The site on arsenate reductase (glutaredoxin) from Apibacter poses a mixed chemical problem. Acidic side chains, which are costly to strip of water, lie beside nonpolar ones across a stretch of helices and loop. A binder has to cover the greasy parts while leaving charges and backbone groups either solvated or paired.

Target sequence: MFIITIYHNPRCSKSREALDFLREKFKEIHIINYMQTGINVDTLKELVNLLQIQPMALVRTNESLWNEQFKDMHLEEIELLEILSKNPQLIQRPVIINGNKAVIGRPKENINLIL

Starting minibinder, 73 residues: QPFRAETWLIGFRANLKSPSVPPEMRREIREVIRRIEAGAITKEELRRFRERLREARRRGDEEELERLLRRAQ

Modelled complex:
């Protein structure tokens, strides 16, 4: 039995589309509103590991904060994850987890890759 | 949103480790960090310094690439 987890931003249309997609398939969904609850570095490192991505792929590089303060600077993984933890609007969303598999649900059809 | 100079510290501290940053710029980074911690720096000063840092790193990266290409010849 899997409980699907979604790191959700309700103000993001892609995050809402992904949640609607999940609700069509699953009765029980664990929703984490990470903008409200926060998200620490250890959790972000686990997300990067589950997603099997480079840490930079978890960054929303179109955000003005990113372009103003961090773009083109020398940043290793630890600094990048600290930046994301302190500035959760920079985190790519939604992240969906099914057991030991994860995707960025953008577009929502990516969720099919981890069912 | 209130101006929070502290958000800049992570990036500046990380760039002390960059091989593309010349020694004189490292001294300037440390001074900027000190001013941030003291609350003695403006948003405009931070923007101007960041642009100077990006340019200095870009030149350092170009010099390193040129050096590596000459060695391959």
């Amino acid at each position: 039995m899997f409980i699907i987890t979604i790191y959700h931003n309700p103000r993001c249309s892609k995050s809402r589309e992904a949640l609607d997609f999940l609700r069509e398939k699953f009765k029980e969904i664990h929703i984490i509103n990470y903008m409200q609850t926060g998200i620490n570095v250890d959790t972000l490192k686990e997300l990067v590991n589950l997603l099997q991505i480079q840490p930079m792929a978890l960054v929303r590089t179109n955000e003005s904060l990113w372009n103003e303060q961090f773009k083109d600077m020398h940043l290793e993984e630890i600094e990048l994850l600290e930046i994301l933890s302190k500035n959760p609007q920079l985190i790519q969303r939604p992240v969906i987890i099914n057991g030991n598999k994860a995707v960025i649900g953008r577009p929502k059809e990516n969720i099919n890759l981890i069912l | 949103q209130p101006f929070r100079a502290e958000t800049w510290l992570i990036g500046f501290r990380a760039n002390l480790k960059s091989p593309s940053v010349p020694p004189e710029m490292r001294r300037e980074i440390r001074e900027v960090i000190r001013r941030i911690e003291a609350g003695a720096i403006t948003k405009e000063e931070l923007r101007r310094f960041r642009e100077r840092l990006r340019e200095a790193r870009r030149r350092g990266d170009e010099e390193e690439l040129e050096r590596l290409l000459r060695r391959a010849q």

Every structure and binding effect here is computed rather than measured.

At the start, binder helix 1 runs from target Glu68 and Gln69 to Met73 and His74, and also meets the target helix carrying Glu79 and Ile83. Binder helix 3 presents arginines to the target stretch from Asn67 to His74.

## Mutant 1: position 50

Swapping arginine 50 to lysine, in binder helix 3, improves predicted binding. Arg50 hydrogen-bonds to the backbone of target Asn67, Glu68 and Lys71 and lies against Glu68 and Gln69. Lys50 keeps that packing and the Lys71 bond, and also reaches target Phe70 and Met73. The added nonpolar contact may outweigh the lost hydrogen bonds. Lys50 is carried forward.

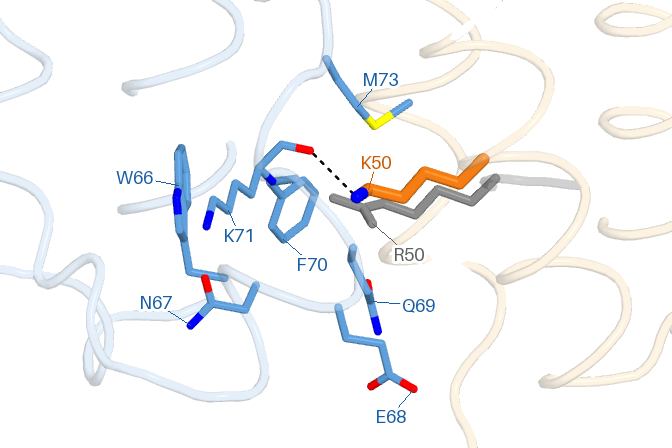
Arginine 50 to lysine, old side chain gray and new orange, with target Trp66 through Lys71 and Met73 in blue. Throughout, dashed lines are the polar contacts of just the one model drawn; a bond that most other predictions lack is treated as absent in the text.

## Mutant 2: position 18

Serine 18 to asparagine, in the loop after binder helix 1, underperforms the best design so far in silico. Both side chains rest on target His74, but binder Asn15 loses contact with target Met73. The larger residue may nudge the end of the helix away. Ser18 stays.

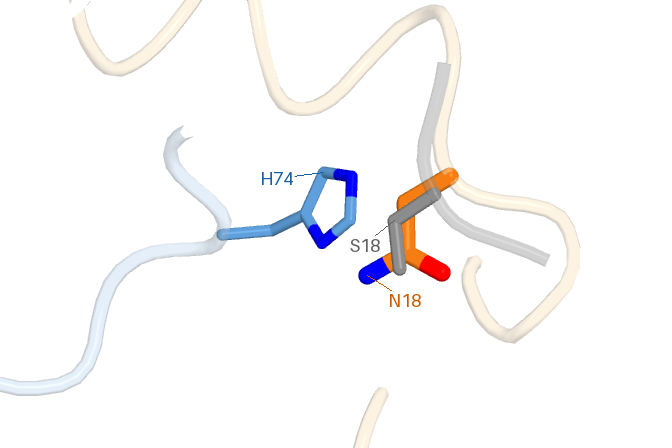
Serine 18 to asparagine beside target His74.

## Mutant 3: positions 10, 14 and 50

Isoleucine 10 to alanine and alanine 14 to leucine in helix 1, with lysine 50 to isoleucine, sharply reduce predicted binding. No reliable pose emerges, so only the old contacts offer clues. Alanine probably cannot replace Ile10 against target Glu79, Glu82, Ile83 and Lys86, leucine may crowd Glu79, and an isoleucine side chain cannot hydrogen-bond to the Lys71 backbone. All three are dropped.

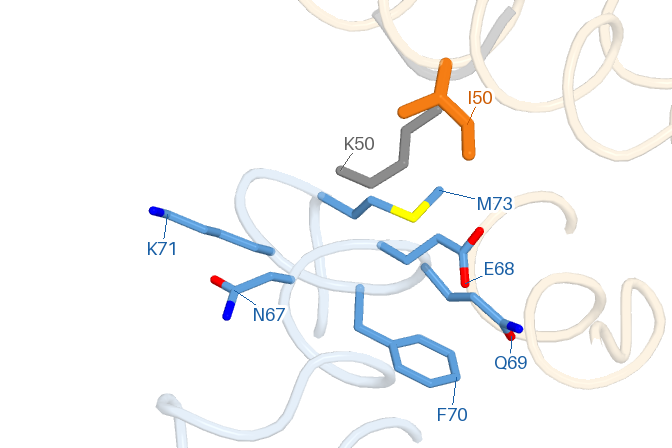
Lysine 50 to isoleucine, laid onto the earlier pose, with target Asn67 through Lys71 and Met73.

## Mutant 4: positions 12, 17 and 47

Phenylalanine 12 to leucine and lysine 17 to leucine in helix 1 join arginine 47 to tyrosine in helix 3. The predicted effect is strongly negative, and none is kept. Beforehand, Phe12 lies on target Met73, Lys17 pairs with target Glu79, and Arg47 grazes target Glu68. Removing the Lys17 salt bridge is one plausible cost, but the mutant cannot be placed with confidence.

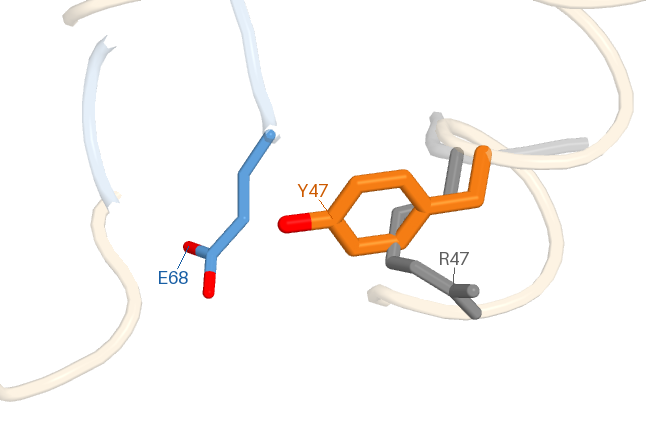
Arginine 47 to tyrosine near target Glu68.

## Mutant 5: positions 7, 10 and 50

Threonine 7 to methionine in helix 1, isoleucine 10 to alanine and lysine 50 to isoleucine are together expected to reduce affinity greatly. Methionine lacks the hydroxyl of Thr7, which hydrogen-bonds to target Gln69. The new pose is unresolved, and the set is discarded. Ala10 and Ile50 also appear in mutant 3, which casts suspicion on them without separating their effects.

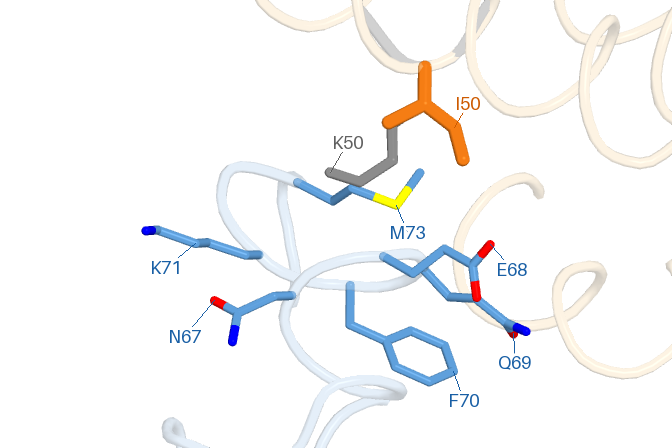
Lysine 50 to isoleucine, overlaid on the earlier pose near target Gln69, Phe70, Lys71 and Met73.

## Mutant 6: position 18

With serine 18 to glutamine, predicted binding is much reduced. Gln18 stays against target His74 and even gains a hydrogen bond to it, but binder Asn15 loses target Met73 and binder Arg57 loses His74. As with asparagine, extra bulk in this loop seems to unsettle neighbouring contacts. Serine is retained.

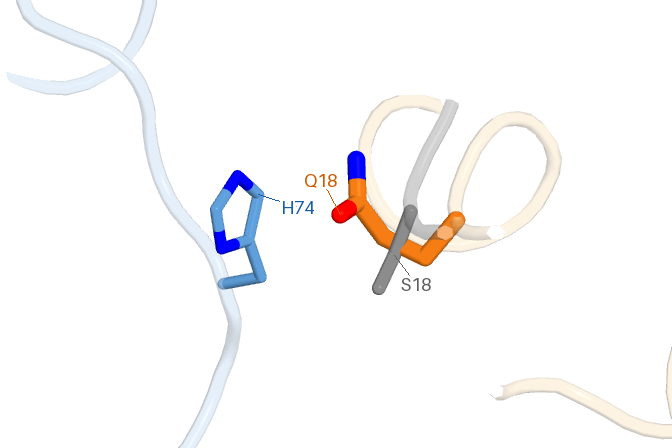
Serine 18 to glutamine with target His74.

## Mutant 7: position 43

Lysine 43 to arginine, in helix 3, outperforms the best design so far in silico. Both residues form a salt bridge with target Glu68, so the contacts alone do not explain the gain. Arginine's broad guanidinium group may meet the carboxylate with better geometry. Arg43 is carried forward alongside Lys50.

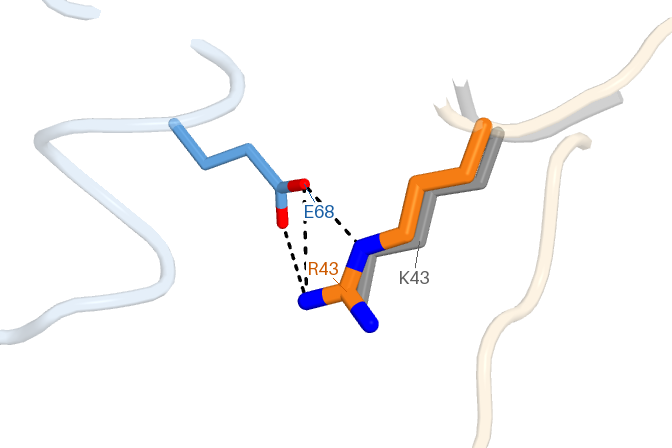
Lysine 43 to arginine beside target Glu68.

## Mutant 8: positions 8, 11 and 15

Tryptophan 8 to arginine, glycine 11 to isoleucine and asparagine 15 to glutamate, all in helix 1, have a large negative predicted effect. No dependable complex results, and the swaps are dropped. Trp8 had covered target Glu68 and Gln69, Gly11 had skimmed target Phe70, Met73 and Leu75, and Asn15 had bonded to the target His74 backbone. Lost aromatic packing, crowding and added negative charge could each contribute.

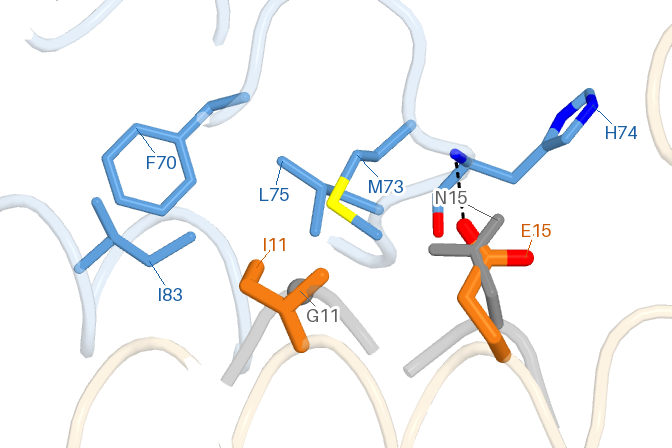
Glycine 11 to isoleucine and asparagine 15 to glutamate, with target Phe70, Met73, His74, Leu75 and Ile83.

## Mutant 9: positions 10, 12 and 19

Isoleucine 10 to leucine, phenylalanine 12 to tyrosine and, in the loop, proline 19 to lysine reduce predicted binding. Leu10 keeps target Glu82, Ile83 and Lys86 but loses Glu79. Tyr12 still meets target Met73, and neither residue at 19 holds a steady contact. Poorer packing or a looser loop may be responsible. None is adopted.

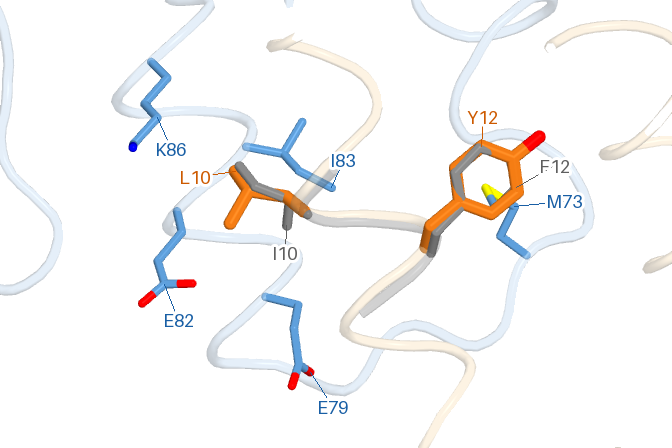
Isoleucine 10 to leucine and phenylalanine 12 to tyrosine, with target Met73, Glu79, Glu82, Ile83 and Lys86.

## Mutant 10: positions 11, 14 and 57

Combining glycine 11 to leucine, alanine 14 to lysine and, in helix 3, arginine 57 to glutamine underperforms badly in silico. The pose is too uncertain to read, and the set is rejected. Two small residues facing the target become large and may clash. Glutamine may also fall short of where Arg57 bonds to the target Asp72 backbone and lies along Met73 and His74.

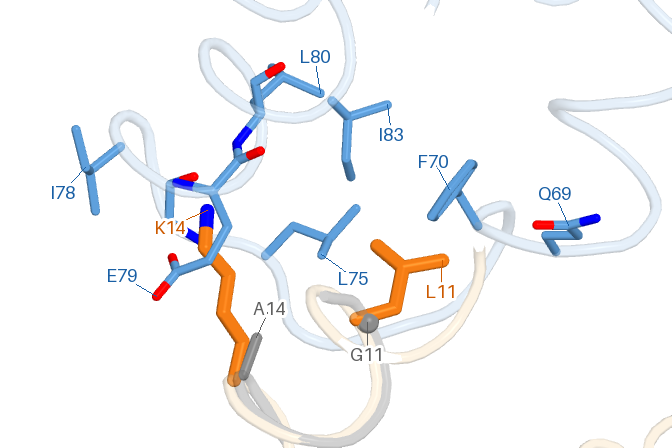
Glycine 11 to leucine and alanine 14 to lysine, laid onto the earlier pose near target Phe70, Leu75, Glu79 and Ile83.

## Mutant 11: positions 14, 43 and 57

Alanine 14 to histidine, arginine 43 to isoleucine and arginine 57 to lysine are expected to reduce affinity severely. Isoleucine cannot maintain the salt bridge to target Glu68, histidine adds bulk beside target Glu79, and lysine may not reproduce the bond to the target Asp72 backbone. Without a trustworthy pose these remain possible causes only. The best design so far stands.

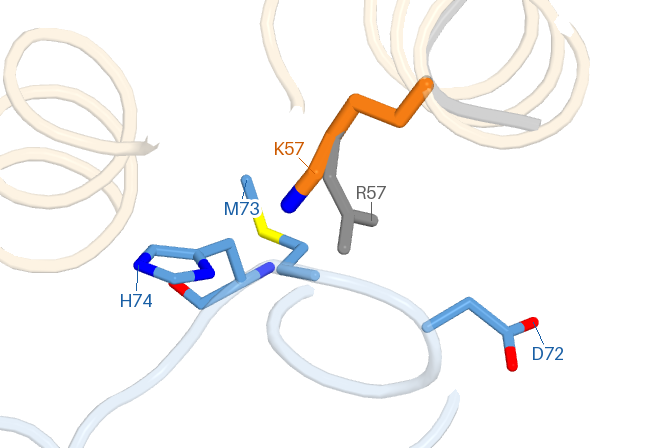
Arginine 57 to lysine, placed on the earlier pose with target Asp72, Met73 and His74.

## Mutant 12: positions 12, 19 and 54

For phenylalanine 12 to alanine, proline 19 to serine and arginine 54 to lysine in helix 3, the predicted effect is heavily negative. The binder finds no convincing placement, and nothing is kept. Removing the ring from target Met73 is a plausible cause, though Arg54 also touches target Asp72, and Pro19, without a lasting target contact, may shape the loop.

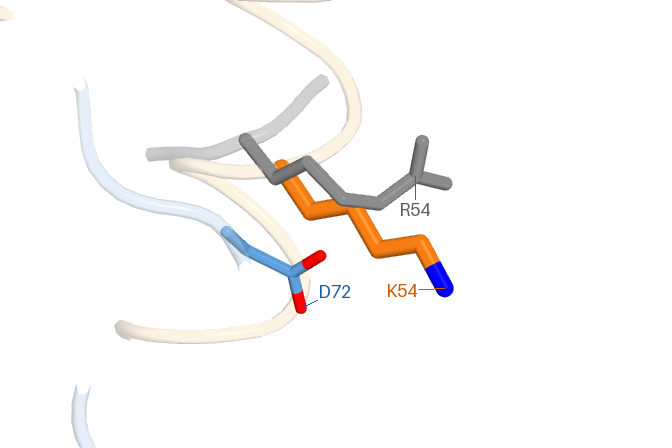
Arginine 54 to lysine near target Asp72.

## Mutant 13: position 47

Arginine 47 to tyrosine, now alone, reduces predicted binding. In the current design Arg47 lies against target Glu68 and forms a salt bridge with it, whereas Tyr47 only brushes it. Losing the charge pair likely explains the drop, and may have contributed in mutant 4. Arg47 stays.

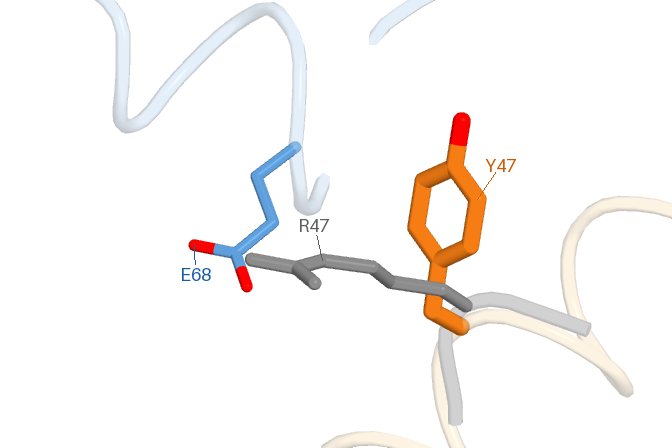
Arginine 47 to tyrosine with target Glu68.

## Mutant 14: position 54

Swapping arginine 54 to glutamine leaves predicted binding essentially unchanged. Gln54 keeps the contact with target Asp72, adds Met73, and hydrogen-bonds to the backbone of Lys71 and Asp72. Meanwhile binder Lys50 loses target Phe70, so gains and losses may cancel. Arg54 remains.

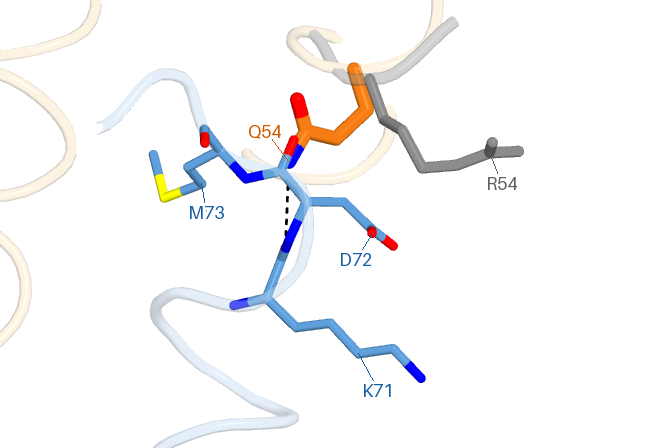
Arginine 54 to glutamine beside target Lys71, Asp72 and Met73.

## Mutant 15: positions 17, 50 and 54

Lysine 17 to histidine, lysine 50 to glutamine and arginine 54 to leucine underperform by a wide margin in silico. They remove positive charges beside target Glu79, Glu68 and Asp72, respectively, which probably weakens attraction to this acidic surface. No credible pose is available to confirm that, and the swaps are discarded.

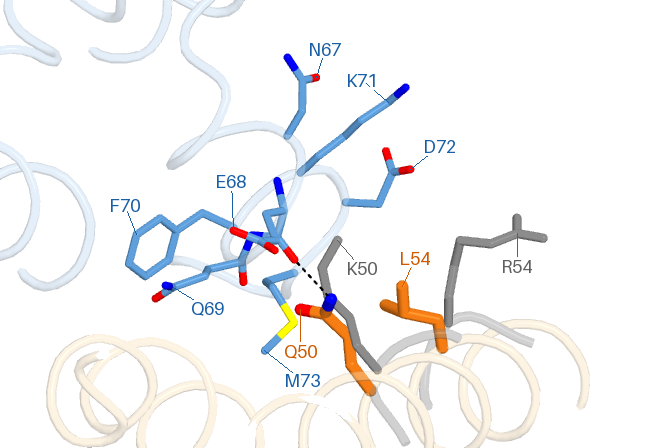
Lysine 50 to glutamine and arginine 54 to leucine, with target Asn67 through Met73.

## Mutant 16: position 7

Threonine 7 to histidine is expected to reduce affinity. The hydrogen bond to target Gln69 gives way to glancing contacts with Gln69, Phe70 and Asn87. The imidazole apparently cannot put a polar atom where the compact threonine does, so Thr7 is kept.

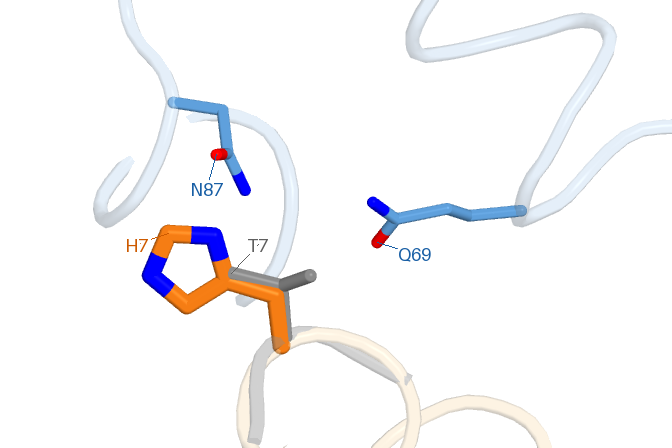
Threonine 7 to histidine with target Gln69 and Asn87.

## Mutant 17: position 8

On its own, tryptophan 8 to arginine greatly reduces predicted binding. Trp8 spreads over target Glu68 and Gln69, while the mutant has no well-defined pose. A positive charge near glutamate looks attractive, but this position seems to need a flat ring more. This swap could suffice to explain mutant 8, and it is dropped.

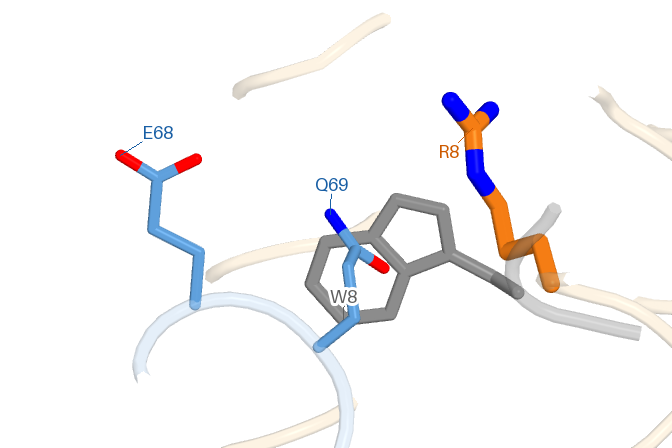
Tryptophan 8 to arginine near target Glu68 and Gln69.

## Mutant 18: positions 11, 15 and 54

Glycine 11 to isoleucine, asparagine 15 to serine and arginine 54 to histidine give a strongly negative predicted effect. The binder adopts a different pose. Ile11 presses on target Met73, Leu75 and Glu79, Ser15 bonds to target Glu79 instead of the His74 backbone, and His54 moves from target Asp72 to His74 and Glu76. Bulk at 11 may force the shift, although no single swap tests this. The set is rejected.

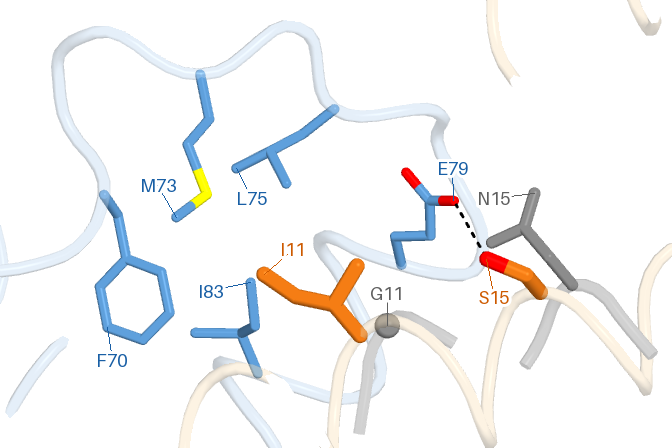
Glycine 11 to isoleucine and asparagine 15 to serine, with the old binder laid onto the new pose near target Phe70, Met73, Leu75, Glu79 and Ile83.

## Mutant 19: positions 8, 18 and 36

Tryptophan 8 to tyrosine, serine 18 to alanine and, in helix 2, isoleucine 36 to valine are expected to enhance affinity. Tyr8 still lies on target Gln69, gains a backbone hydrogen bond with it, and trades packing on target Glu68 for a bond to that residue's backbone. Ala18 keeps target His74, and position 36 has no stable target contact before or after.

Elsewhere, binder Thr7 exchanges its hydrogen bond for packing against target Gln69 and Phe70, binder Ile10 loses target Lys86, and binder Arg57 loses target Met73. The new bonds at Tyr8 may drive the gain, but the swaps are not tested separately. All three are carried forward.

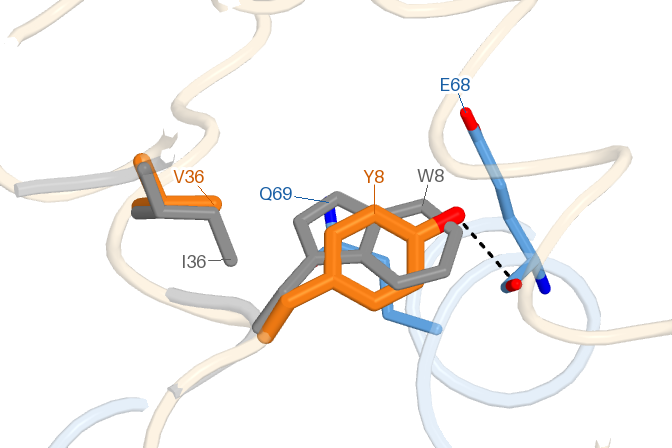
Tryptophan 8 to tyrosine and isoleucine 36 to valine, with target Glu68 and Gln69.

## What this target wants

Mutant 19 is the best design overall, carrying Tyr8, Ala18, Val36, Arg43 and Lys50. It far outperforms the start in silico, and its interface is modelled with confidence.

Final sequence: QPFRAETYLIGFRANLKAPSVPPEMRREIREVIRRVEAGAITREELRRFKERLREARRRGDEEELERLLRRAQ

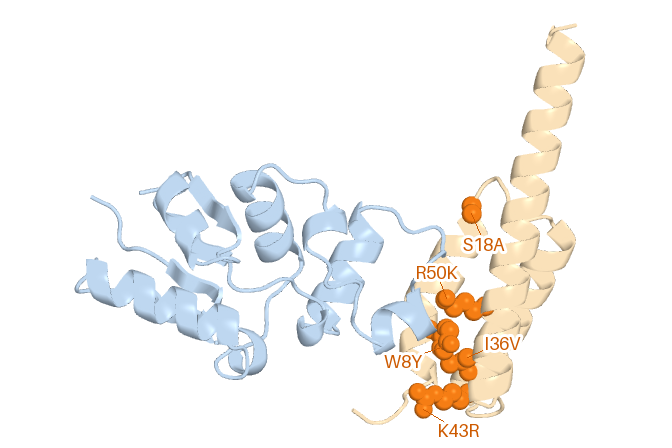
The final complex, target pale blue and binder pale orange, with side chains that differ from the start as orange spheres.

On binder helix 1, the predictions favor an aromatic ring at 8 against target Glu68 and Gln69, with compact Thr7 beside it. Combined swaps give less direct support for keeping binder Ile10 against target Glu79 and Ile83, Phe12 on target Met73, Asn15 at the target His74 backbone, and Lys17 paired with target Glu79. Small residues are favored at binder position 18, and probably at 11 and 14.

On helix 3, the predictions favor arginines at 43 and 47 near target Glu68, though only Arg43 keeps its salt bridge in the final model. Lysine suits position 50, where it combines nonpolar packing with a bond to the target backbone. Binder Arg57 supplies another such bond, while position 54 tolerates glutamine.

The changes to avoid, by these predictions, are arginine at 8, histidine at 7, tyrosine at 47, larger amides at 18, and combinations that crowd the small positions or strip positive charge. An added hydrogen bond appears to offer little when it comes with a poorer fit for neighbouring residues.